Substitutions in a minibinder against a bacterial ferredoxin

A methionine lay in the middle of the binding site on the target, a bacterial ferredoxin, offering its flexible, nonpolar side chain to both helices of a 64-residue minibinder. All structures and binding outcomes here were computed, and none was measured.

Target sequence: MQHSSQHHTHGTTGMSPAMQACIEACGECHDVCLTTVQHCLQHGGQHVEPAHMTIMMDCVQICETAKDFMLRGSRLHAQVCRACAEVCEACAQSCEAIDDPDGAMRACADACRRCAQECRRMAQAA

Starting binder sequence: DLYPITVLIFTKRISLNERVLRMARDRIERRPNPGTARFYNDYKAETPELKRILREIIRAHARQ

Predicted starting complex, target first:
């Protein structure tokens, strides 16, 4: 394993522990939300209500976008994180309103609330 | 300049819609479901509009 030749782009200076935690939360939330879209399509009924599916799709997109901005060291990452936090909170609320005995909607809501918390901290720290 | 970010956002949503539309279509073909069919039709209708808007954004930028 070689460590001495490893180079990072100049963007690595923005990789504080708080930013790393936020990046990880956004990645998890993106993956969980996209998997949950598939779960919802399989269930039908309340799971595919238009307002619910819209916020799910928004959450998938905004989490990936926030992660990308943070990884690239964009000075605008805090603004995207603020939007991401709001979308994730709305998505969590939408998931919590669905009666889902499988537990998938609760798990998605939990991931969304963790992501919202990390994104809010990132938006405030900037 | 927001133009590259705007193009990225529209391109990403179009790609996401197309992937999710395939998921929904596969589900409808195996087991018809009115709610999933409604979702499919809504997102199928959204995608051409996003593409049209993206073309207008690109065209307007090229005029500058």
């Amino acid at each position: 394993m070689q460590h001495s030749s490893q180079h990072h782009t100049h963007g690595t200076t923005g990789m504080s522990p708080a930013m790393q935690a936020c990046i990880e939360a956004c990645g998890e939330c993106h993956d969980v939300c996209l998997t949950t879209v598939q779960h919802c399509l399989q269930h039908g009924g309340q799971h595919v209500e238009p307002a619910h599916m819209t916020i799910m799709m928004d959450c998938v997109q905004i989490c990936e976008t926030a992660k990308d901005f943070m990884l690239r060291g964009s000075r605008l990452h805090a603004q995207v994180c603020r939007a991401c936090a709001e979308v994730c909170e709305a998505c969590a609320q939408s998931c919590e309103a669905i009666d889902d005995p499988d537990g998938a909607m609760r798990a998605c809501a939990d991931a969304c609330r963790r992501c919202a918390q990390e994104c809010r901290r990132m938006a405030q720290a900037a | 300049d927001l133009y590259p970010i705007t193009v990225l956002i529209f391109t990403k949503r179009i790609s996401l819609n197309e992937r999710v539309l395939r998921m929904a279509r596969d589900r409808i073909e195996r087991r018809p479901n009115p709610g999933t069919a409604r979702f499919y039709n809504d997102y199928k209708a959204e995608t051409p509009e996003l593409k049209r808007i993206l073309r207008e954004i690109i065209r307007a930028h090229a005029r500058q």

That methionine, M57, met the binder's L16, V20 and Y43. Each variant carried one binder substitution and was compared with the incumbent, the best design so far, from which it was made. Only predicted improvements were carried forward.

Variant 1. I to E at position 5 replaced a first-helix residue resting against the target's F69. The substitution was predicted to be neutral for binding. Glutamate still reached F69, presumably through its nonpolar stem, while the binder's V20 lost contact with target V37.

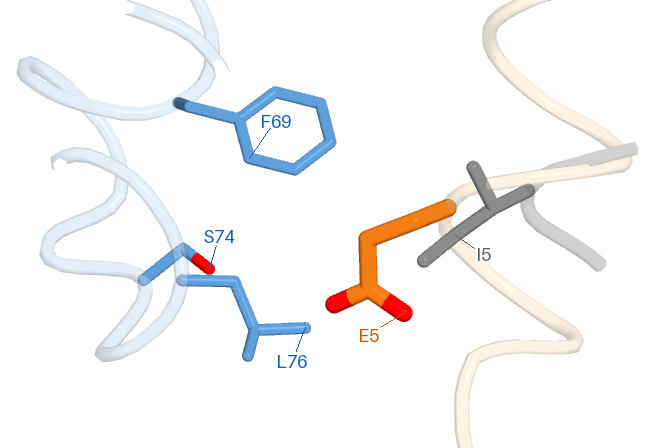
I to E at position 5, with the old side chain gray, the new one orange, and target F69, S74 and L76 blue. Here and below, any dashes link polar atoms that lie close in one sampled model; some don't hold up in repeat predictions, and the text doesn't count them.

Variant 2. I to V at position 9 shortened a first-helix residue that made a backbone hydrogen bond to the target's Q61. Modelled binding was on par with the incumbent's. The bond survived, probably because it did not depend on the side chain.

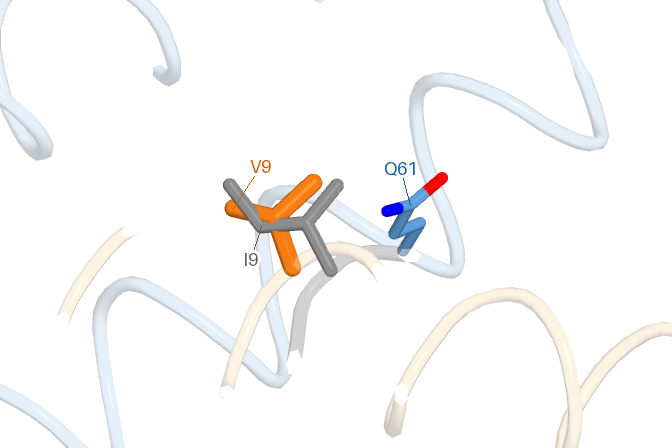
I to V at position 9, beside target Q61.

Variant 3. L to Q at position 16 put an amide where leucine had lain against the target's M57 and V60. Predicted binding was worse. The complex could not be modelled reliably, so the cost of burying a polar group there remained only a plausible explanation.

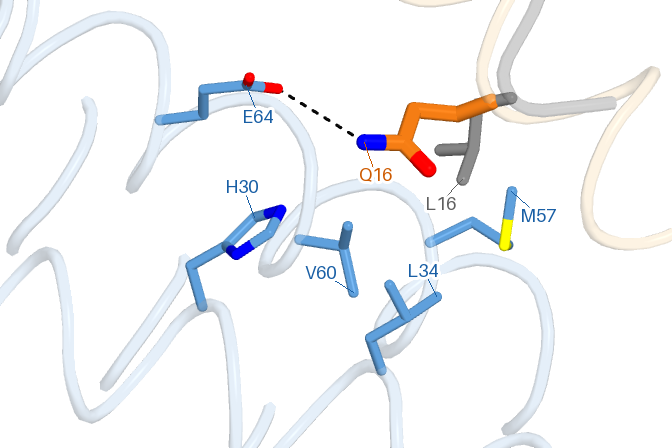
L to Q at position 16, with target H30, L34, M57, V60 and E64.

Variant 4. L to E at position 8 added a charge at a first-helix site with no consistent target contact. It strengthened predicted binding, and this variant became the incumbent. Glutamate formed a salt bridge with the target's R72 and touched F69, while the binder's K12 paired with target D68. These gains apparently outweighed placing the new acid near D68.

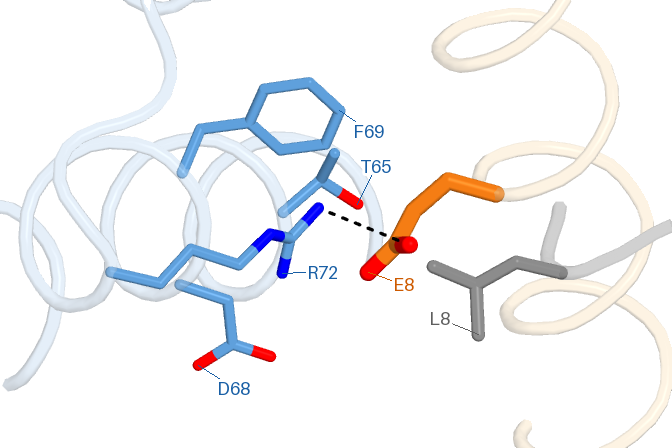
L to E at position 8, with target T65, D68, F69 and R72.

Variant 5. N to D at position 33 altered a loop residue that grazed the target's L41, H43 and G44. Binding was expected to match the incumbent's. Aspartate only brushed target G44, G45 and V48, suggesting that neither side chain contributed much.

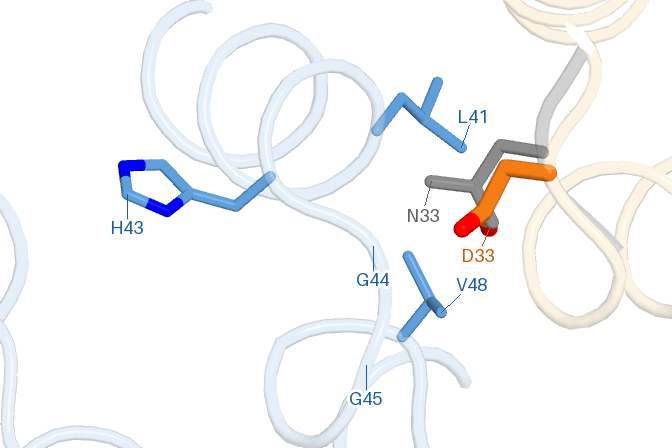
N to D at position 33, with target L41, H43, G44, G45 and V48.

Variant 6. G to Y at position 35 added a ring where the second helix skimmed the target's V48. It appeared detrimental to modelled binding. Tyrosine settled against V48, but the binder's M23 and T36 lost packing with target L34 and L41, respectively. Its bulk may have shifted the binder.

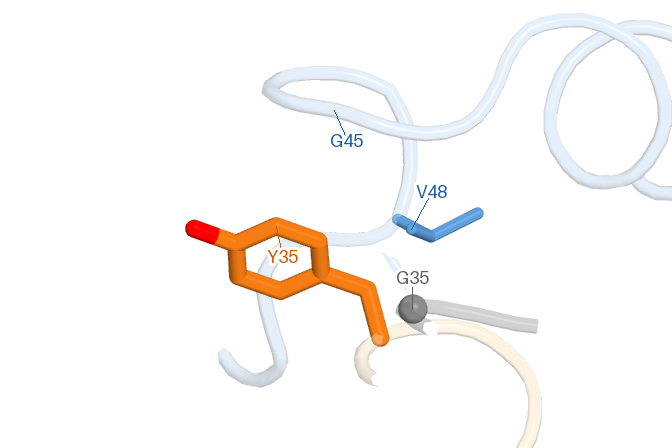
G to Y at position 35, beside target G45 and V48.

Variant 7. Y to L at position 43 exchanged a second-helix ring that leaned on the target's M57. This was a predicted upgrade and was kept. Leucine still touched M57, and the binder's R13 and R27 gained packing against target M57 and L41, respectively. The smaller side chain perhaps let the helices sit closer to the target.

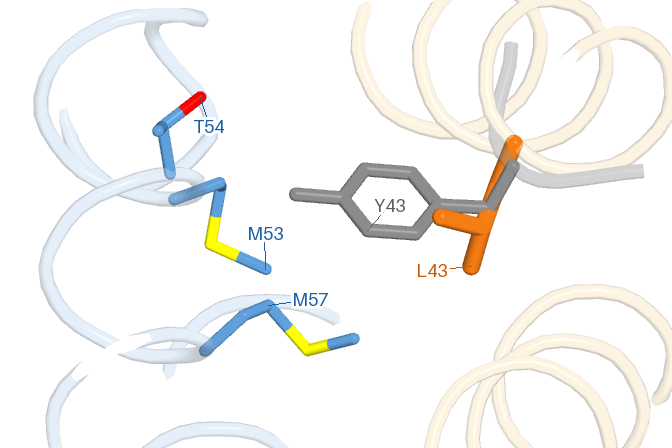
Y to L at position 43, with target M53, T54 and M57.

Variant 8. E to Q at position 8 neutralized the residue that paired with the target's R72 and lay near D68. The model suggested looser binding than the incumbent's. Glutamine hydrogen-bonded to D68, but the R72 bridge vanished, and the binder's K12 switched from D68 to target E64. Because the two side chains were similar in shape, charge seemed to be what mattered.

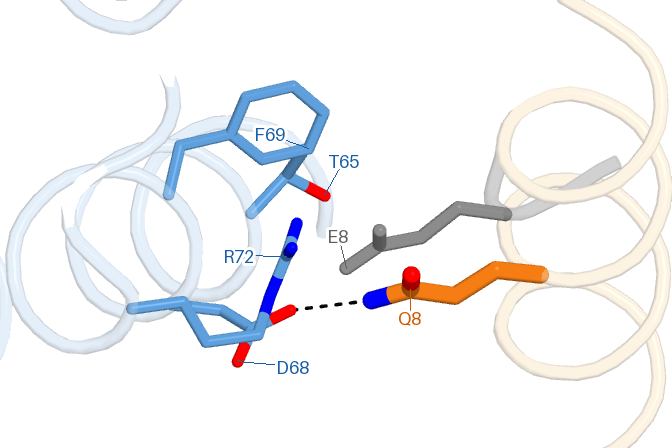
E to Q at position 8, with target T65, D68, F69 and R72.

Variant 9. N to W at position 17 enlarged a first-helix residue that scarcely reached the target's M57. Computed binding was worse. Tryptophan lay against M57 while the binder's R13 lost its contact there, so the ring may have crowded out a useful neighbour.

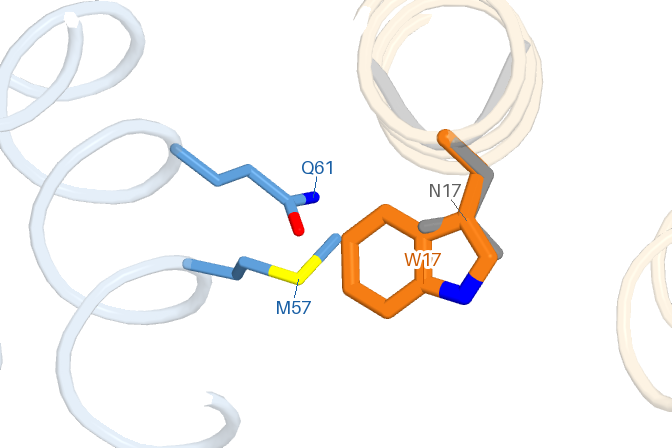
N to W at position 17, beside target M57 and Q61.

Variant 10. I to L at position 5 moved the branch in a side chain touching the target's F69 and L76. It made little difference to predicted binding. Leucine retained only F69, suggesting that the L76 contact was dispensable.

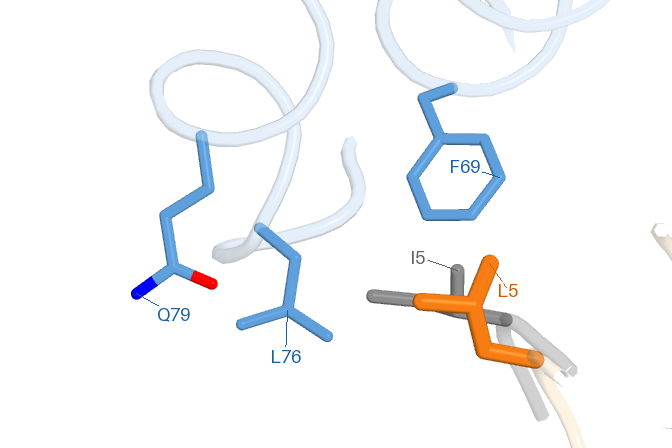
I to L at position 5, with target F69, L76 and Q79.

Variant 11. F to S at position 39 removed a second-helix ring seated on the target's L41 and M53. Binding was expected to be weaker than the incumbent's. Serine hardly reached those residues or target V48, probably leaving a nonpolar patch poorly covered.

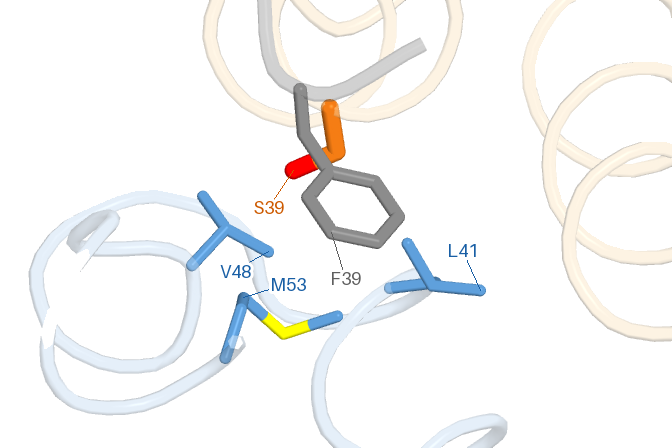
F to S at position 39, with target L41, V48 and M53.

Variant 12. F to L at position 39 swapped the same ring, over target L41 and M53, for a smaller nonpolar group. It appeared harmful to predicted binding. Leucine held only M53, and L41 also lost packing from the binder's A24 and a hydrogen bond from its T36. Nonpolar character seemed insufficient without phenylalanine's reach.

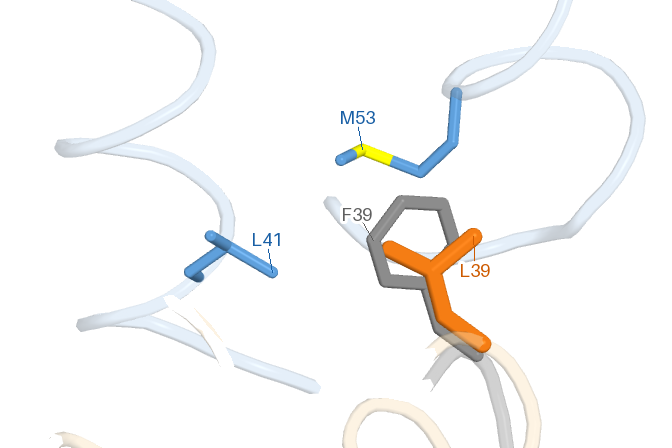
F to L at position 39, beside target L41 and M53.

Variant 13. T to V at position 36 exchanged a hydroxyl for a methyl in a second-helix residue hydrogen-bonded to the backbone of target L41. It counted as a predicted upgrade and joined the incumbent. Valine gave up the bond and nestled against target L41 and V48. In these nonpolar surroundings, packing was probably worth more than the polar contact.

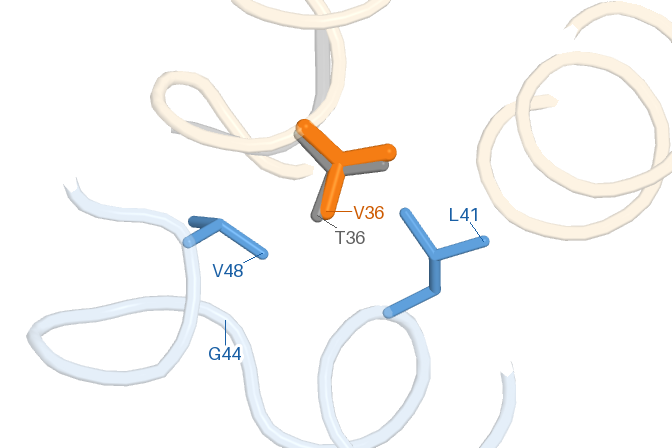
T to V at position 36, with target L41, G44 and V48.

Variant 14. A to R at position 62 added a charge near the end of the second helix, where alanine had no lasting target contact. Modelled binding was level with the incumbent's, probably because arginine found no partner on the target either.

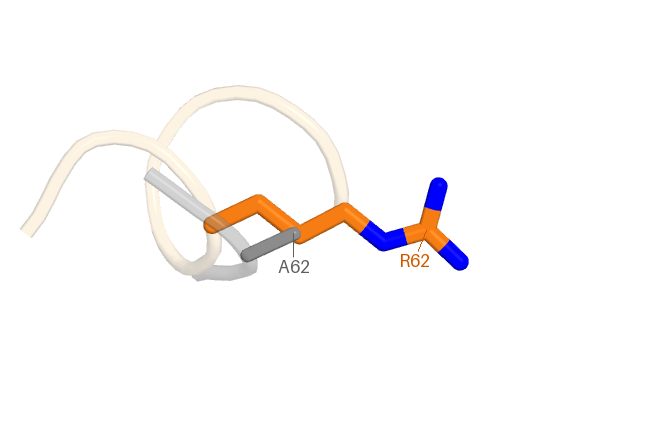
A to R at position 62, with no target residue near enough to draw.

Variant 15. R to P at position 38 replaced a second-helix residue lying against the target's P50. Predicted binding fell below the incumbent's. Proline made no persistent target contact, and the binder's R27 lost its hydrogen bond to the backbone of target L41, although binder N33 gained contacts. Lacking a backbone amide hydrogen, proline may also have strained the helix.

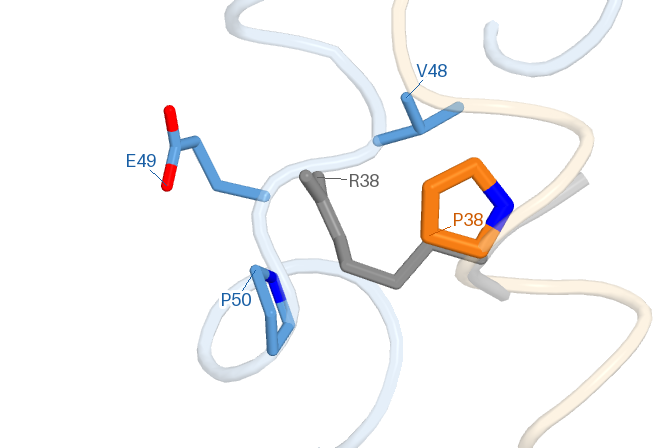
R to P at position 38, with target V48, E49 and P50.

Variant 16. P to M at position 4 changed a residue early in the first helix that touched the target's L76. It left predicted binding about the same. Methionine did not consistently engage the target, which suggested that this peripheral contact mattered little.

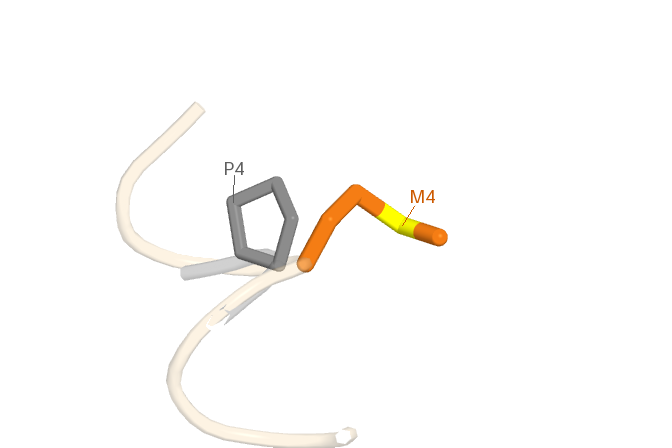
P to M at position 4, with the old binder overlaid on the new pose and no target residue near enough to draw.

Variant 17. I to E at position 5 replaced an isoleucine that by now touched the target's F69, L76, Q79 and V80. It appeared beneficial to modelled binding and was kept. Glutamate retained only F69 and L76 and formed no salt bridge, so the contacts did not explain the gain. The same substitution had been neutral in variant 1, suggesting that its effect depended on the intervening changes.

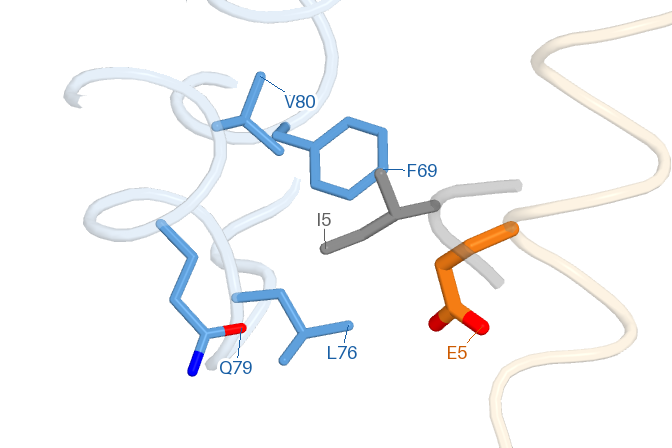
I to E at position 5, with target F69, L76, Q79 and V80.

Variant 17 was the best design overall, predicted to bind far better than the start. It combined I to E at position 5, L to E at position 8, T to V at position 36 and Y to L at position 43.

Final binder sequence: DLYPETVEIFTKRISLNERVLRMARDRIERRPNPGVARFYNDLKAETPELKRILREIIRAHARQ

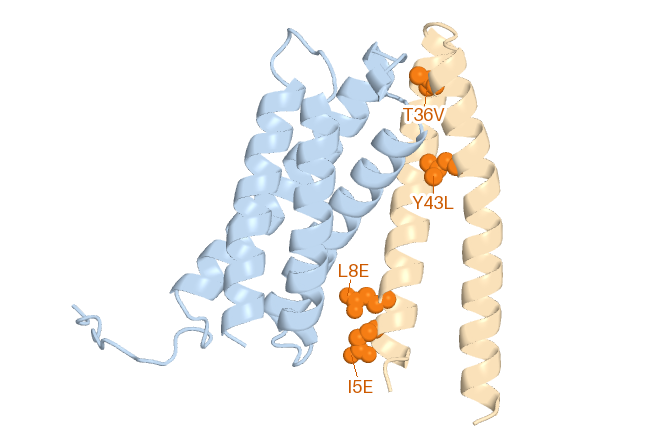
The whole final complex, with the target pale blue, the binder pale orange and the substituted side chains as orange spheres.

The predictions favored a well-fitted nonpolar core. The binder's L16, V20 and L43 covered target M57, while its M23, A24, V36 and F39 surrounded target L41. Binder position 16 preferred leucine to glutamine, 36 valine to threonine, 39 phenylalanine to leucine or serine, and 43 leucine to tyrosine.

Beside that core, the models favored complementary charges, notably an acid at binder position 8 facing target R72. The binder's K12 and R13 paired with target D68 and D58, and its R27 hydrogen-bonded to the target backbone, though none of these was varied. Glutamate at position 5 helped only in the later background. The predictions argued against a polar group at 16, a smaller side chain at 39, bulky rings at 17 or 35, proline at 38, and loss of the charge at 8.